Antibody Fv design against a Bifidobacterium Nif11 domain-containing protein

The target is a Nif11 domain-containing protein from Bifidobacterium, possibly a single domain of it.

Target sequence: MDEMTLVDRMSKLQTIDELVDLSKEIGKPLSYNDADKLFGRINQCQNDAAELSGDTVSKLAKEAFDI

Starting Fv, with the heavy chain (HC) and light chain (LC) each numbered sequentially: VH: DVQLVESGGGLVQPGGSRKLSCSASGFSLSDSRTHWVRQAPEKGLEWVAYISMSEGFQYYADTVKGRFTISRDDPKNTLFLQMTSLRSEDTAMYYCVRHYHGDGEELKIFWGQGTTLTVSS VL: DIVMTQATSSVPVTPGESVSISCRSSKSLPPSSAKYAAYWFLQRPGQSPQLLIYRASTRASGVPDRFSGSGSGTAFTLTISRLEAEDVGVYYCMQDLKGQPTFGAGTKLELK

Predicted starting complex, target first:
Amino acid sequence: MDEMTLVDRMSKLQTIDELVDLSKEIGKPLSYNDADKLFGRINQCQNDAAELSGDTVSKLAKEAFDI
Amino acid sequence: DVQLVESGGGLVQPGGSRKLSCSASGFSLSDSRTHWVRQAPEKGLEWVAYISMSEGFQYYADTVKGRFTISRDDPKNTLFLQMTSLRSEDTAMYYCVRHYHGDGEELKIFWGQGTTLTVSS
Amino acid sequence: DIVMTQATSSVPVTPGESVSISCRSSKSLPPSSAKYAAYWFLQRPGQSPQLLIYRASTRASGVPDRFSGSGSGTAFTLTISRLEAEDVGVYYCMQDLKGQPTFGAGTKLELK
Repeated sequence: MDEMTLVDRMSKLQTIDELVDLSKEIGKPLSYNDADKLFGRINQCQNDAAELSGDTVSKLAKEAFDI
Repeated sequence: DVQLVESGGGLVQPGGSRKLSCSASGFSLSDSRTHWVRQAPEKGLEWVAYISMSEGFQYYADTVKGRFTISRDDPKNTLFLQMTSLRSEDTAMYYCVRHYHGDGEELKIFWGQGTTLTVSS
Repeated sequence: DIVMTQATSSVPVTPGESVSISCRSSKSLPPSSAKYAAYWFLQRPGQSPQLLIYRASTRASGVPDRFSGSGSGTAFTLTISRLEAEDVGVYYCMQDLKGQPTFGAGTKLELK
């Protein structure tokens, strides 16, 4: 799965369960706890304070999945 | 044993301020997602806020945004809800709630016993 | 803003019967989300809520098999077979999409 497709899918997740499923699909499975943590960071990218965090979904994809 | 104990409720005037506490034992708050959820008398449950594990990012319901602040003191293993500009509609039982998966697939949700806030003149 | 609607506020019940409680979301959930969307809680008199069902149909640990959940899209159902007196209380559905949960108003089960 290329980086742009992964970033797009990560940006559209609605649940932690979907993030766990995505991690298995790409062969780099997350535990539910690690997925919950990552999900919070993804949601922060969409929060009113996103500019202050310095995170982007692209950055998070690289950190979590080596892509 | 996982335990969540809320405190700090009581009677407050409209426009006033109050800080609720939730003392946690049997787990570290930084390792779980935790929420405040409230229940008004003879009404349903309403989510108020949550704080993410580890980084502690804060999320709020629209009804409390700008007035309430969720925070966590990790050394004391205590969750807080700082409330300002209180209104009569904030009158409720306030629960501290933990969402936990650990490394397994099983979801466990733990609720405290609640602390009652009454906003009345 | 997803509104969860429990159309029935109170149901009189008799031990031993089967009861179904309905919950609808205000908008259709994406299929990949819908299979995880619904949670059910029971609040017995004088107690805090407890989790019964998560991921629409998965029973939480320690919950008897007479409790079952089903549904997808916008419609979700909790069914209690062989109801026991201890099952009285208020049942809430919940969705937790995007980490912003909303609850139904509750359905109270009361002994006749």

All structures and changes in binding described here are computed predictions, not measurements.

The first mutant combines HC D31→E in CDR-H1 with LC D96→N in CDR-L3, and predicted binding is unchanged from the starting design, which remains the baseline. Either acid at HC 31 only grazes target N33, and LC 96 is just as peripheral to target Q14 with or without its charge. A backbone hydrogen bond appears between HC G102 and target N33, to no evident benefit.

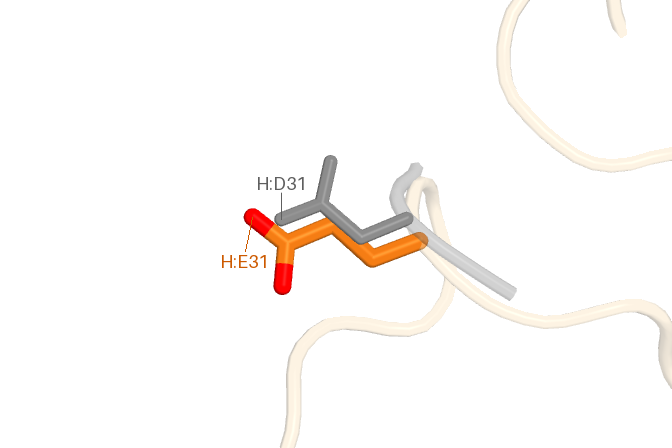
HC D31→E, with the old side chain in gray and the new in orange; target residues, blue in these close-ups, are too distant to appear here. In every panel, a dashed line is a polar contact in that particular model; only those that persist from model to model count as bonds in the text.

HC R33→K in CDR-H1 with LC S33→L in CDR-L1 gives a large predicted loss. In the baseline, HC R33 forms a salt bridge with target D36, while LC S33 rests against target Q14 and hydrogen-bonds to target E18 through both backbone and side chain. The mutant cannot be placed reliably on the target, so its contacts are unknown. Leucine lacks serine's hydroxyl, and lysine keeps the charge but not arginine's hydrogen-bonding geometry; either or both could be responsible.

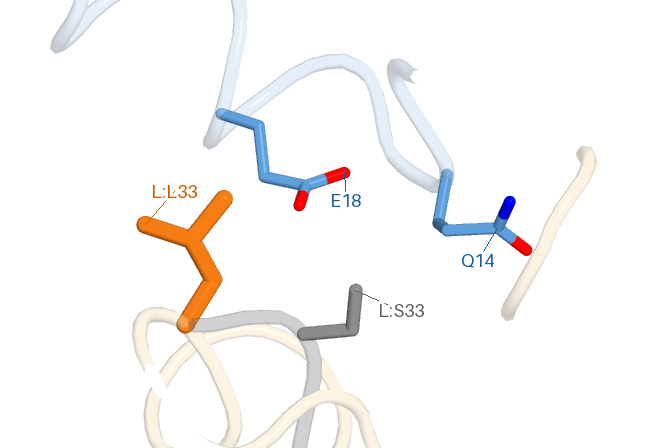
LC S33→L, shown with target Q14 and E18.

With HC Y50→H in CDR-H2, predicted binding stays about level. The tyrosine only brushes target N43, and the smaller histidine has no stable partner. Elsewhere, HC M53 meets target N33 and HC E105 forms a salt bridge with target K24, without a net gain.

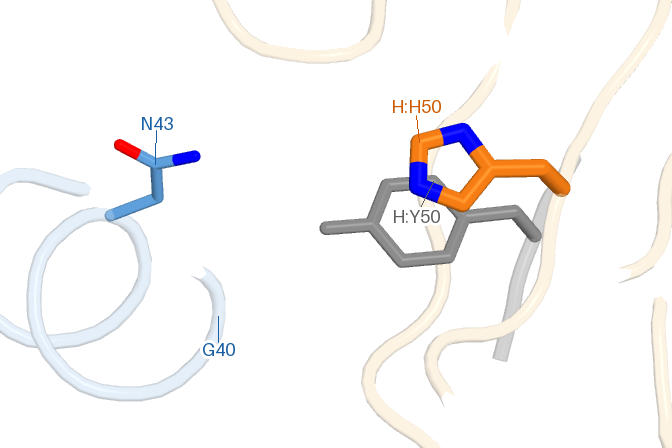
HC Y50→H, shown with target G40 and N43.

The CDR-H3 pair HC G102→N and HC G104→R performs like the baseline in silico. The glycines lie at the edge of target N33 and Y32, respectively, and neither replacement engages the target consistently. New contacts do form, from HC R33 to target D36, the HC H101 backbone to target N33, and HC E105 to target S31. The loop seems to accommodate larger side chains without using them.

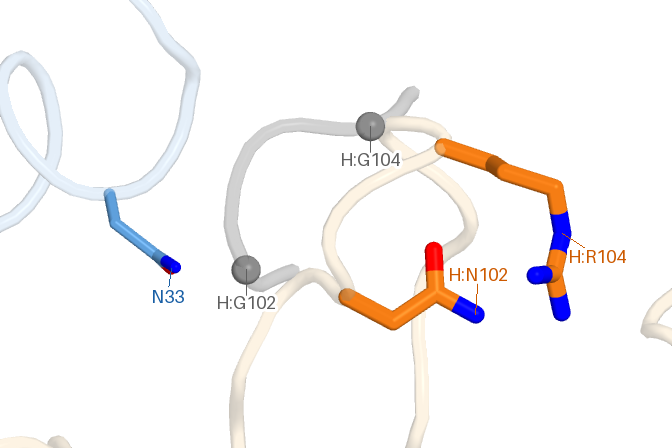
HC G102→N and HC G104→R, shown with target N33.

HC E105→M, also in CDR-H3, brings no predicted gain or loss. Methionine lies against target Y32 as glutamate does, which suggests that this contact with the aromatic ring does not depend on a negative charge. The backbone hydrogen bond between HC G102 and target N33 appears again.

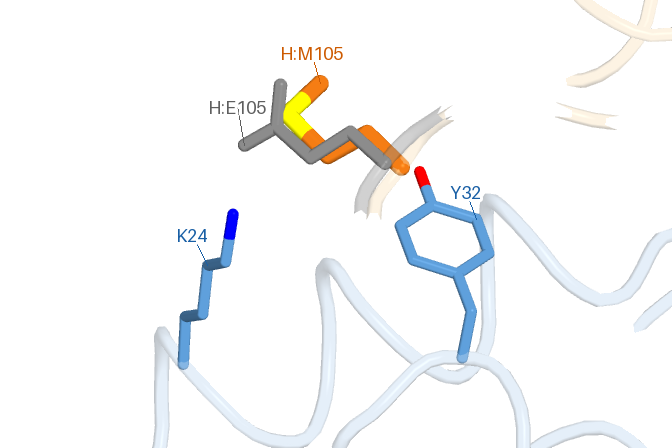
HC E105→M, shown with target K24 and Y32.

LC G99→N in CDR-L3 is predicted to strengthen binding, and this mutant becomes the baseline. Glycine hardly reaches F39, on a target helix, whereas asparagine sits against it. A side chain here may fill space beside the ring, or replacing glycine may restrain the loop. The gain comes even though LC R55 loses its hydrogen bond to target Y32.

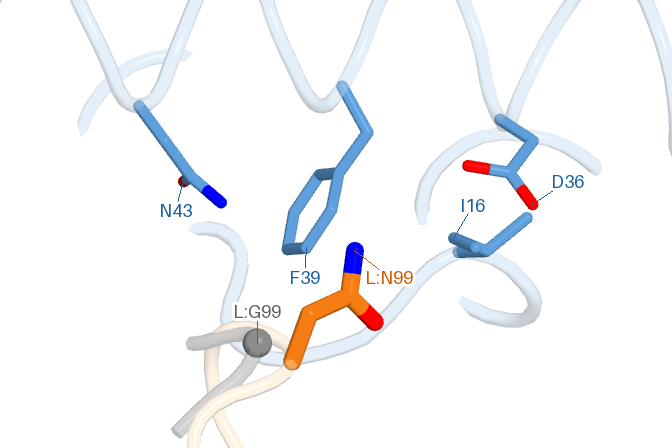
LC G99→N, shown with target I16, D36, F39 and N43.

Adding HC S54→E in CDR-H2 and HC G104→Y in CDR-H3 to the new baseline leaves predicted binding unchanged. Glutamate keeps serine's contact with target K37 and adds a salt bridge to it, while tyrosine, like glycine, only skims target Y32. The charge pair may recover little more than the cost of shedding its water.

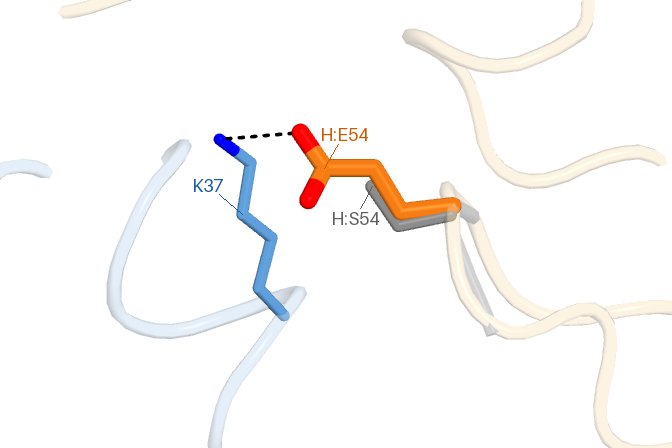
HC S54→E, shown with target K37.

The mutant carrying LC R55→T in CDR-L2 and LC L97→Q in CDR-L3 underperforms in silico by a wide margin. Arginine lies against target D17 and Y32 and forms a salt bridge with D17; the short, neutral threonine keeps none of this. Glutamine at LC 97 still touches target Q14. Further away, LC S33 loses its hydrogen bonds to target E18 and HC Y59 leaves target N43. New contacts from HC R33 to target I16, and from HC Y50 and M53 to target D36, do not compensate. Removing the arginine is the likelier cause, although neither mutation is tested alone.

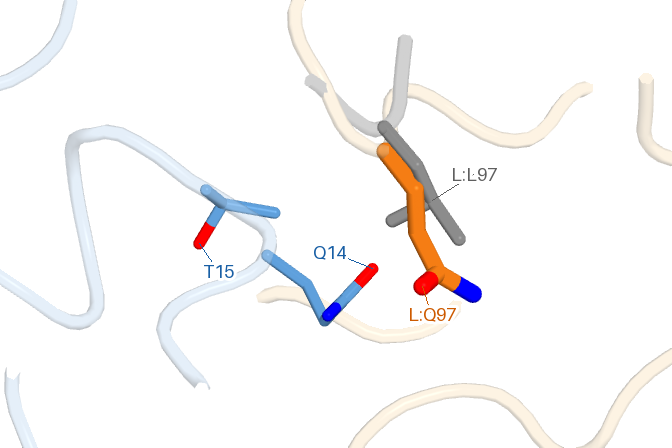
LC L97→Q, shown with target Q14 and T15.

LC N99→W makes no appreciable difference to predicted binding, so asparagine stays. The large indole extends the contact from target F39 to I16, D36 and G40, but packing is lost between HC S54 and target K37 and between LC Y36 and target D21. Those losses may offset the extra surface. The position appears to prefer either side chain to glycine without rewarding bulk.

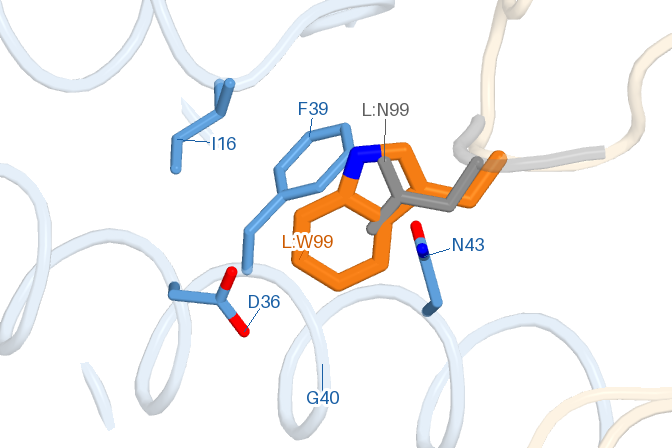
LC N99→W, shown with target I16, D36, F39, G40 and N43.

In CDR-H2, HC M53→L with HC S54→W is neutral in silico. Leucine takes over methionine's contacts with target D36 and K37, and tryptophan lies against K37 as serine does. Hydrogen bonds also form from HC Y59 to target Q44 and from LC R55 to target Y32. This stretch of target helix seems to accept quite different shapes, perhaps because its lysine is flexible.

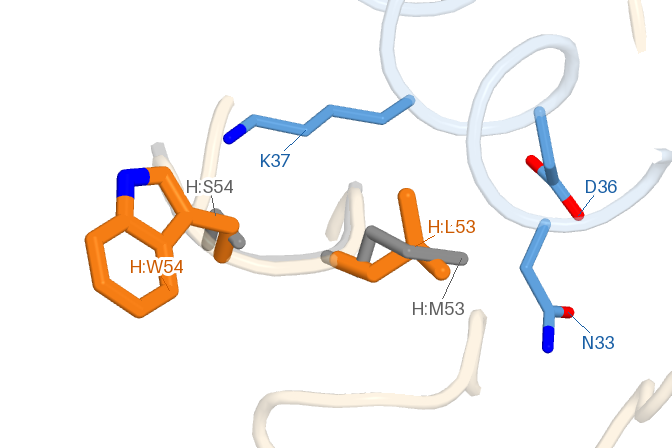
HC M53→L and HC S54→W, shown with target N33, D36 and K37.

HC S54→E returns alongside HC G102→Q in CDR-H3, and predicted binding matches the baseline. The salt bridge to target K37 forms again, while glutamine gives up glycine's faint contact with target N33. HC Y100 and the HC H101 backbone engage that residue instead, and HC R33 settles against target D36. In neither pairing does the added salt bridge yield a net gain.

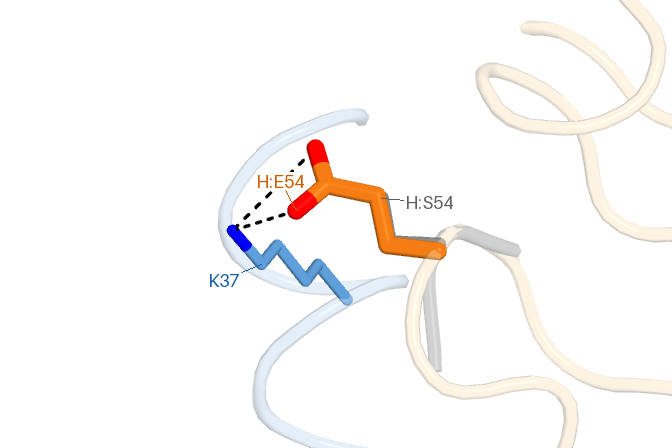
HC S54→E, shown beside target K37.

HC T34→M in CDR-H1 together with LC A56→M in CDR-L2 produces a predicted gain, and both enter the baseline. Neither position holds a lasting contact with the target before or after, so direct contacts do not explain the result. The interface shifts around them: HC R33 meets target I16, the HC M53 backbone hydrogen-bonds to target D36, and LC S33 rests on target Q14, while HC Y59 leaves target N43 and LC N99 leaves target F39. Each methionine follows an interface arginine, HC R33 or LC R55, and may alter how its loop sits. Their separate contributions are unknown.

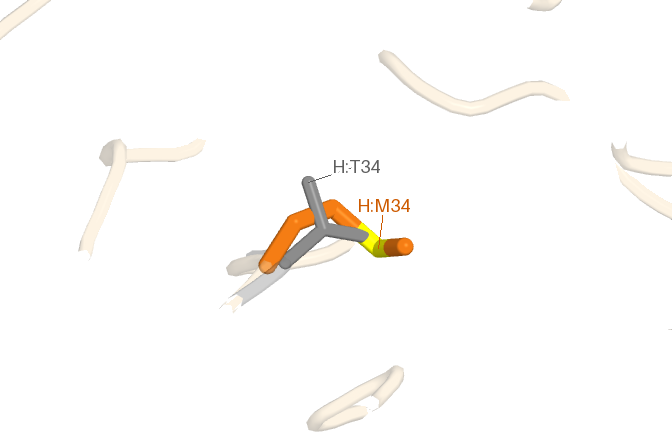
HC T34→M, with the old binder overlaid on the new pose and no target residue near enough to draw.

Against this baseline, HC K108→S in CDR-H3 with LC L97→I in CDR-L3 is predicted neither to strengthen nor to weaken binding. HC 108 has no stable target partner as lysine or serine. Isoleucine, similar to leucine in size and hydrophobicity, preserves the contact with Q14 in a target loop.

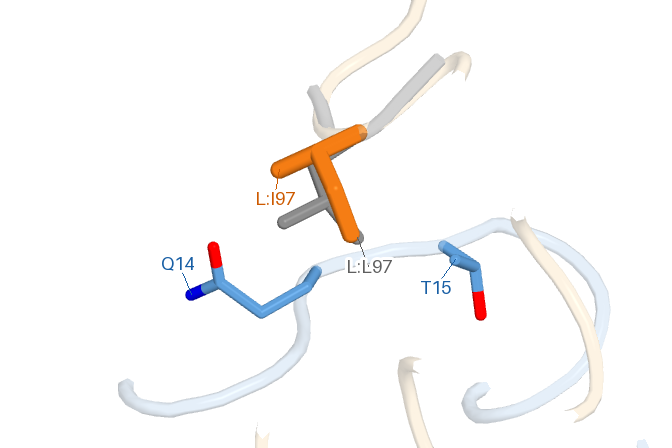
LC L97→I, shown with target Q14 and T15.

Pairing LC L97→I with HC S28→T in CDR-H1 also leaves predicted binding where it is. Neither small hydroxyl residue at HC 28 engages the target, and isoleucine again meets target Q14. Leucine and isoleucine look interchangeable here.

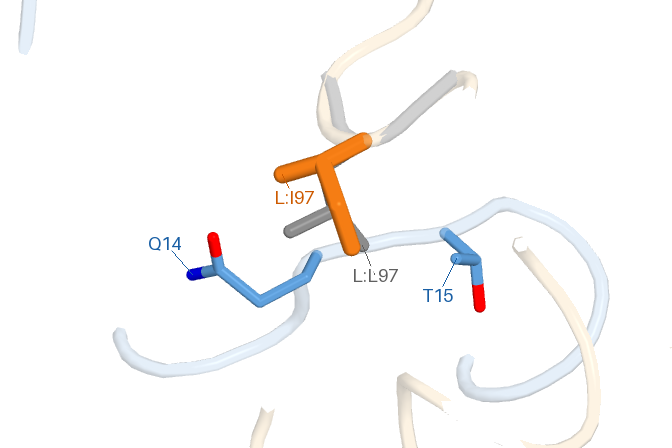
LC L97→I, shown beside target Q14 and T15.

For LC P101→L in CDR-L3, predicted binding is unchanged, and proline is retained. Neither residue makes a persistent target contact. Nearby, LC K98 trades its hydrogen bond to target N43 for simple packing, while LC R55 regains its hydrogen bond to target Y32, changes that may roughly cancel.

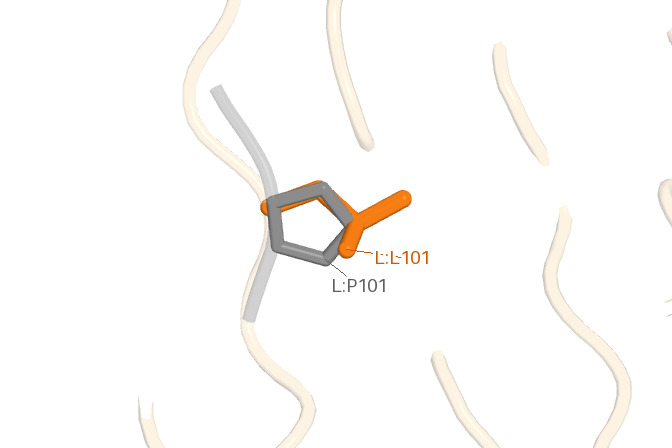
LC P101→L, with no target residue near enough to draw.

The best design carries LC G99→N, HC T34→M and LC A56→M. Its predicted binding is greatly improved over the start, and its interface is modelled with confidence.

Final sequence: VH: DVQLVESGGGLVQPGGSRKLSCSASGFSLSDSRMHWVRQAPEKGLEWVAYISMSEGFQYYADTVKGRFTISRDDPKNTLFLQMTSLRSEDTAMYYCVRHYHGDGEELKIFWGQGTTLTVSS VL: DIVMTQATSSVPVTPGESVSISCRSSKSLPPSSAKYAAYWFLQRPGQSPQLLIYRMSTRASGVPDRFSGSGSGTAFTLTISRLEAEDVGVYYCMQDLKNQPTFGAGTKLELK

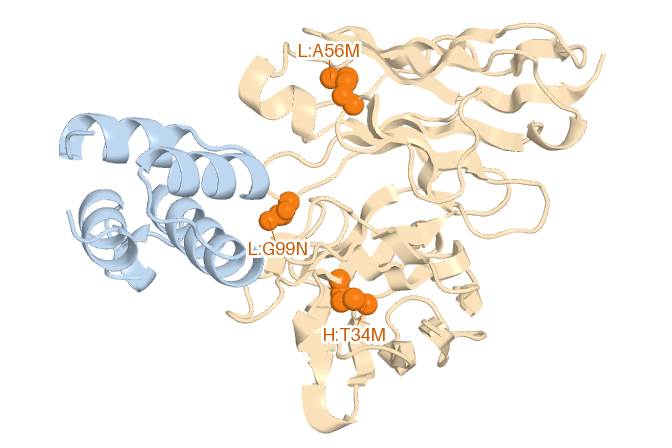
The final complex, with the target in pale blue, the binder in pale orange and the side chains that differ from the start as orange spheres.

The predictions favor a light chain that meets the target's acidic helix with a positive charge and hydrogen-bond donors: LC R55 for target D17, LC S32 and S33 for target E18, and LC Y36 for target D21. Target Q14 is held by the LC K98 backbone and by leucine or isoleucine at LC 97. On the heavy chain of the final model, R33 contacts target I16 and Y32, Y50 and M53 engage target D36, F57 covers target G40, R41 and Q44, and H101 lies against target Y32.

The models also favor asparagine over glycine at LC 99, with tryptophan doing about as well, and the methionine pair at HC 34 and LC 56, outside the direct contacts. They tolerate varied side chains at HC 54, 102, 104 and 105, but show no net reward for extra bulk there or for a salt bridge to target K37. The changes to avoid are HC R33→K with LC S33→L, and LC R55→T with LC L97→Q. Because those large predicted losses come from paired mutations, the cautious choice is to keep both arginines, the small hydroxyl at LC 33 and an aliphatic residue at LC 97.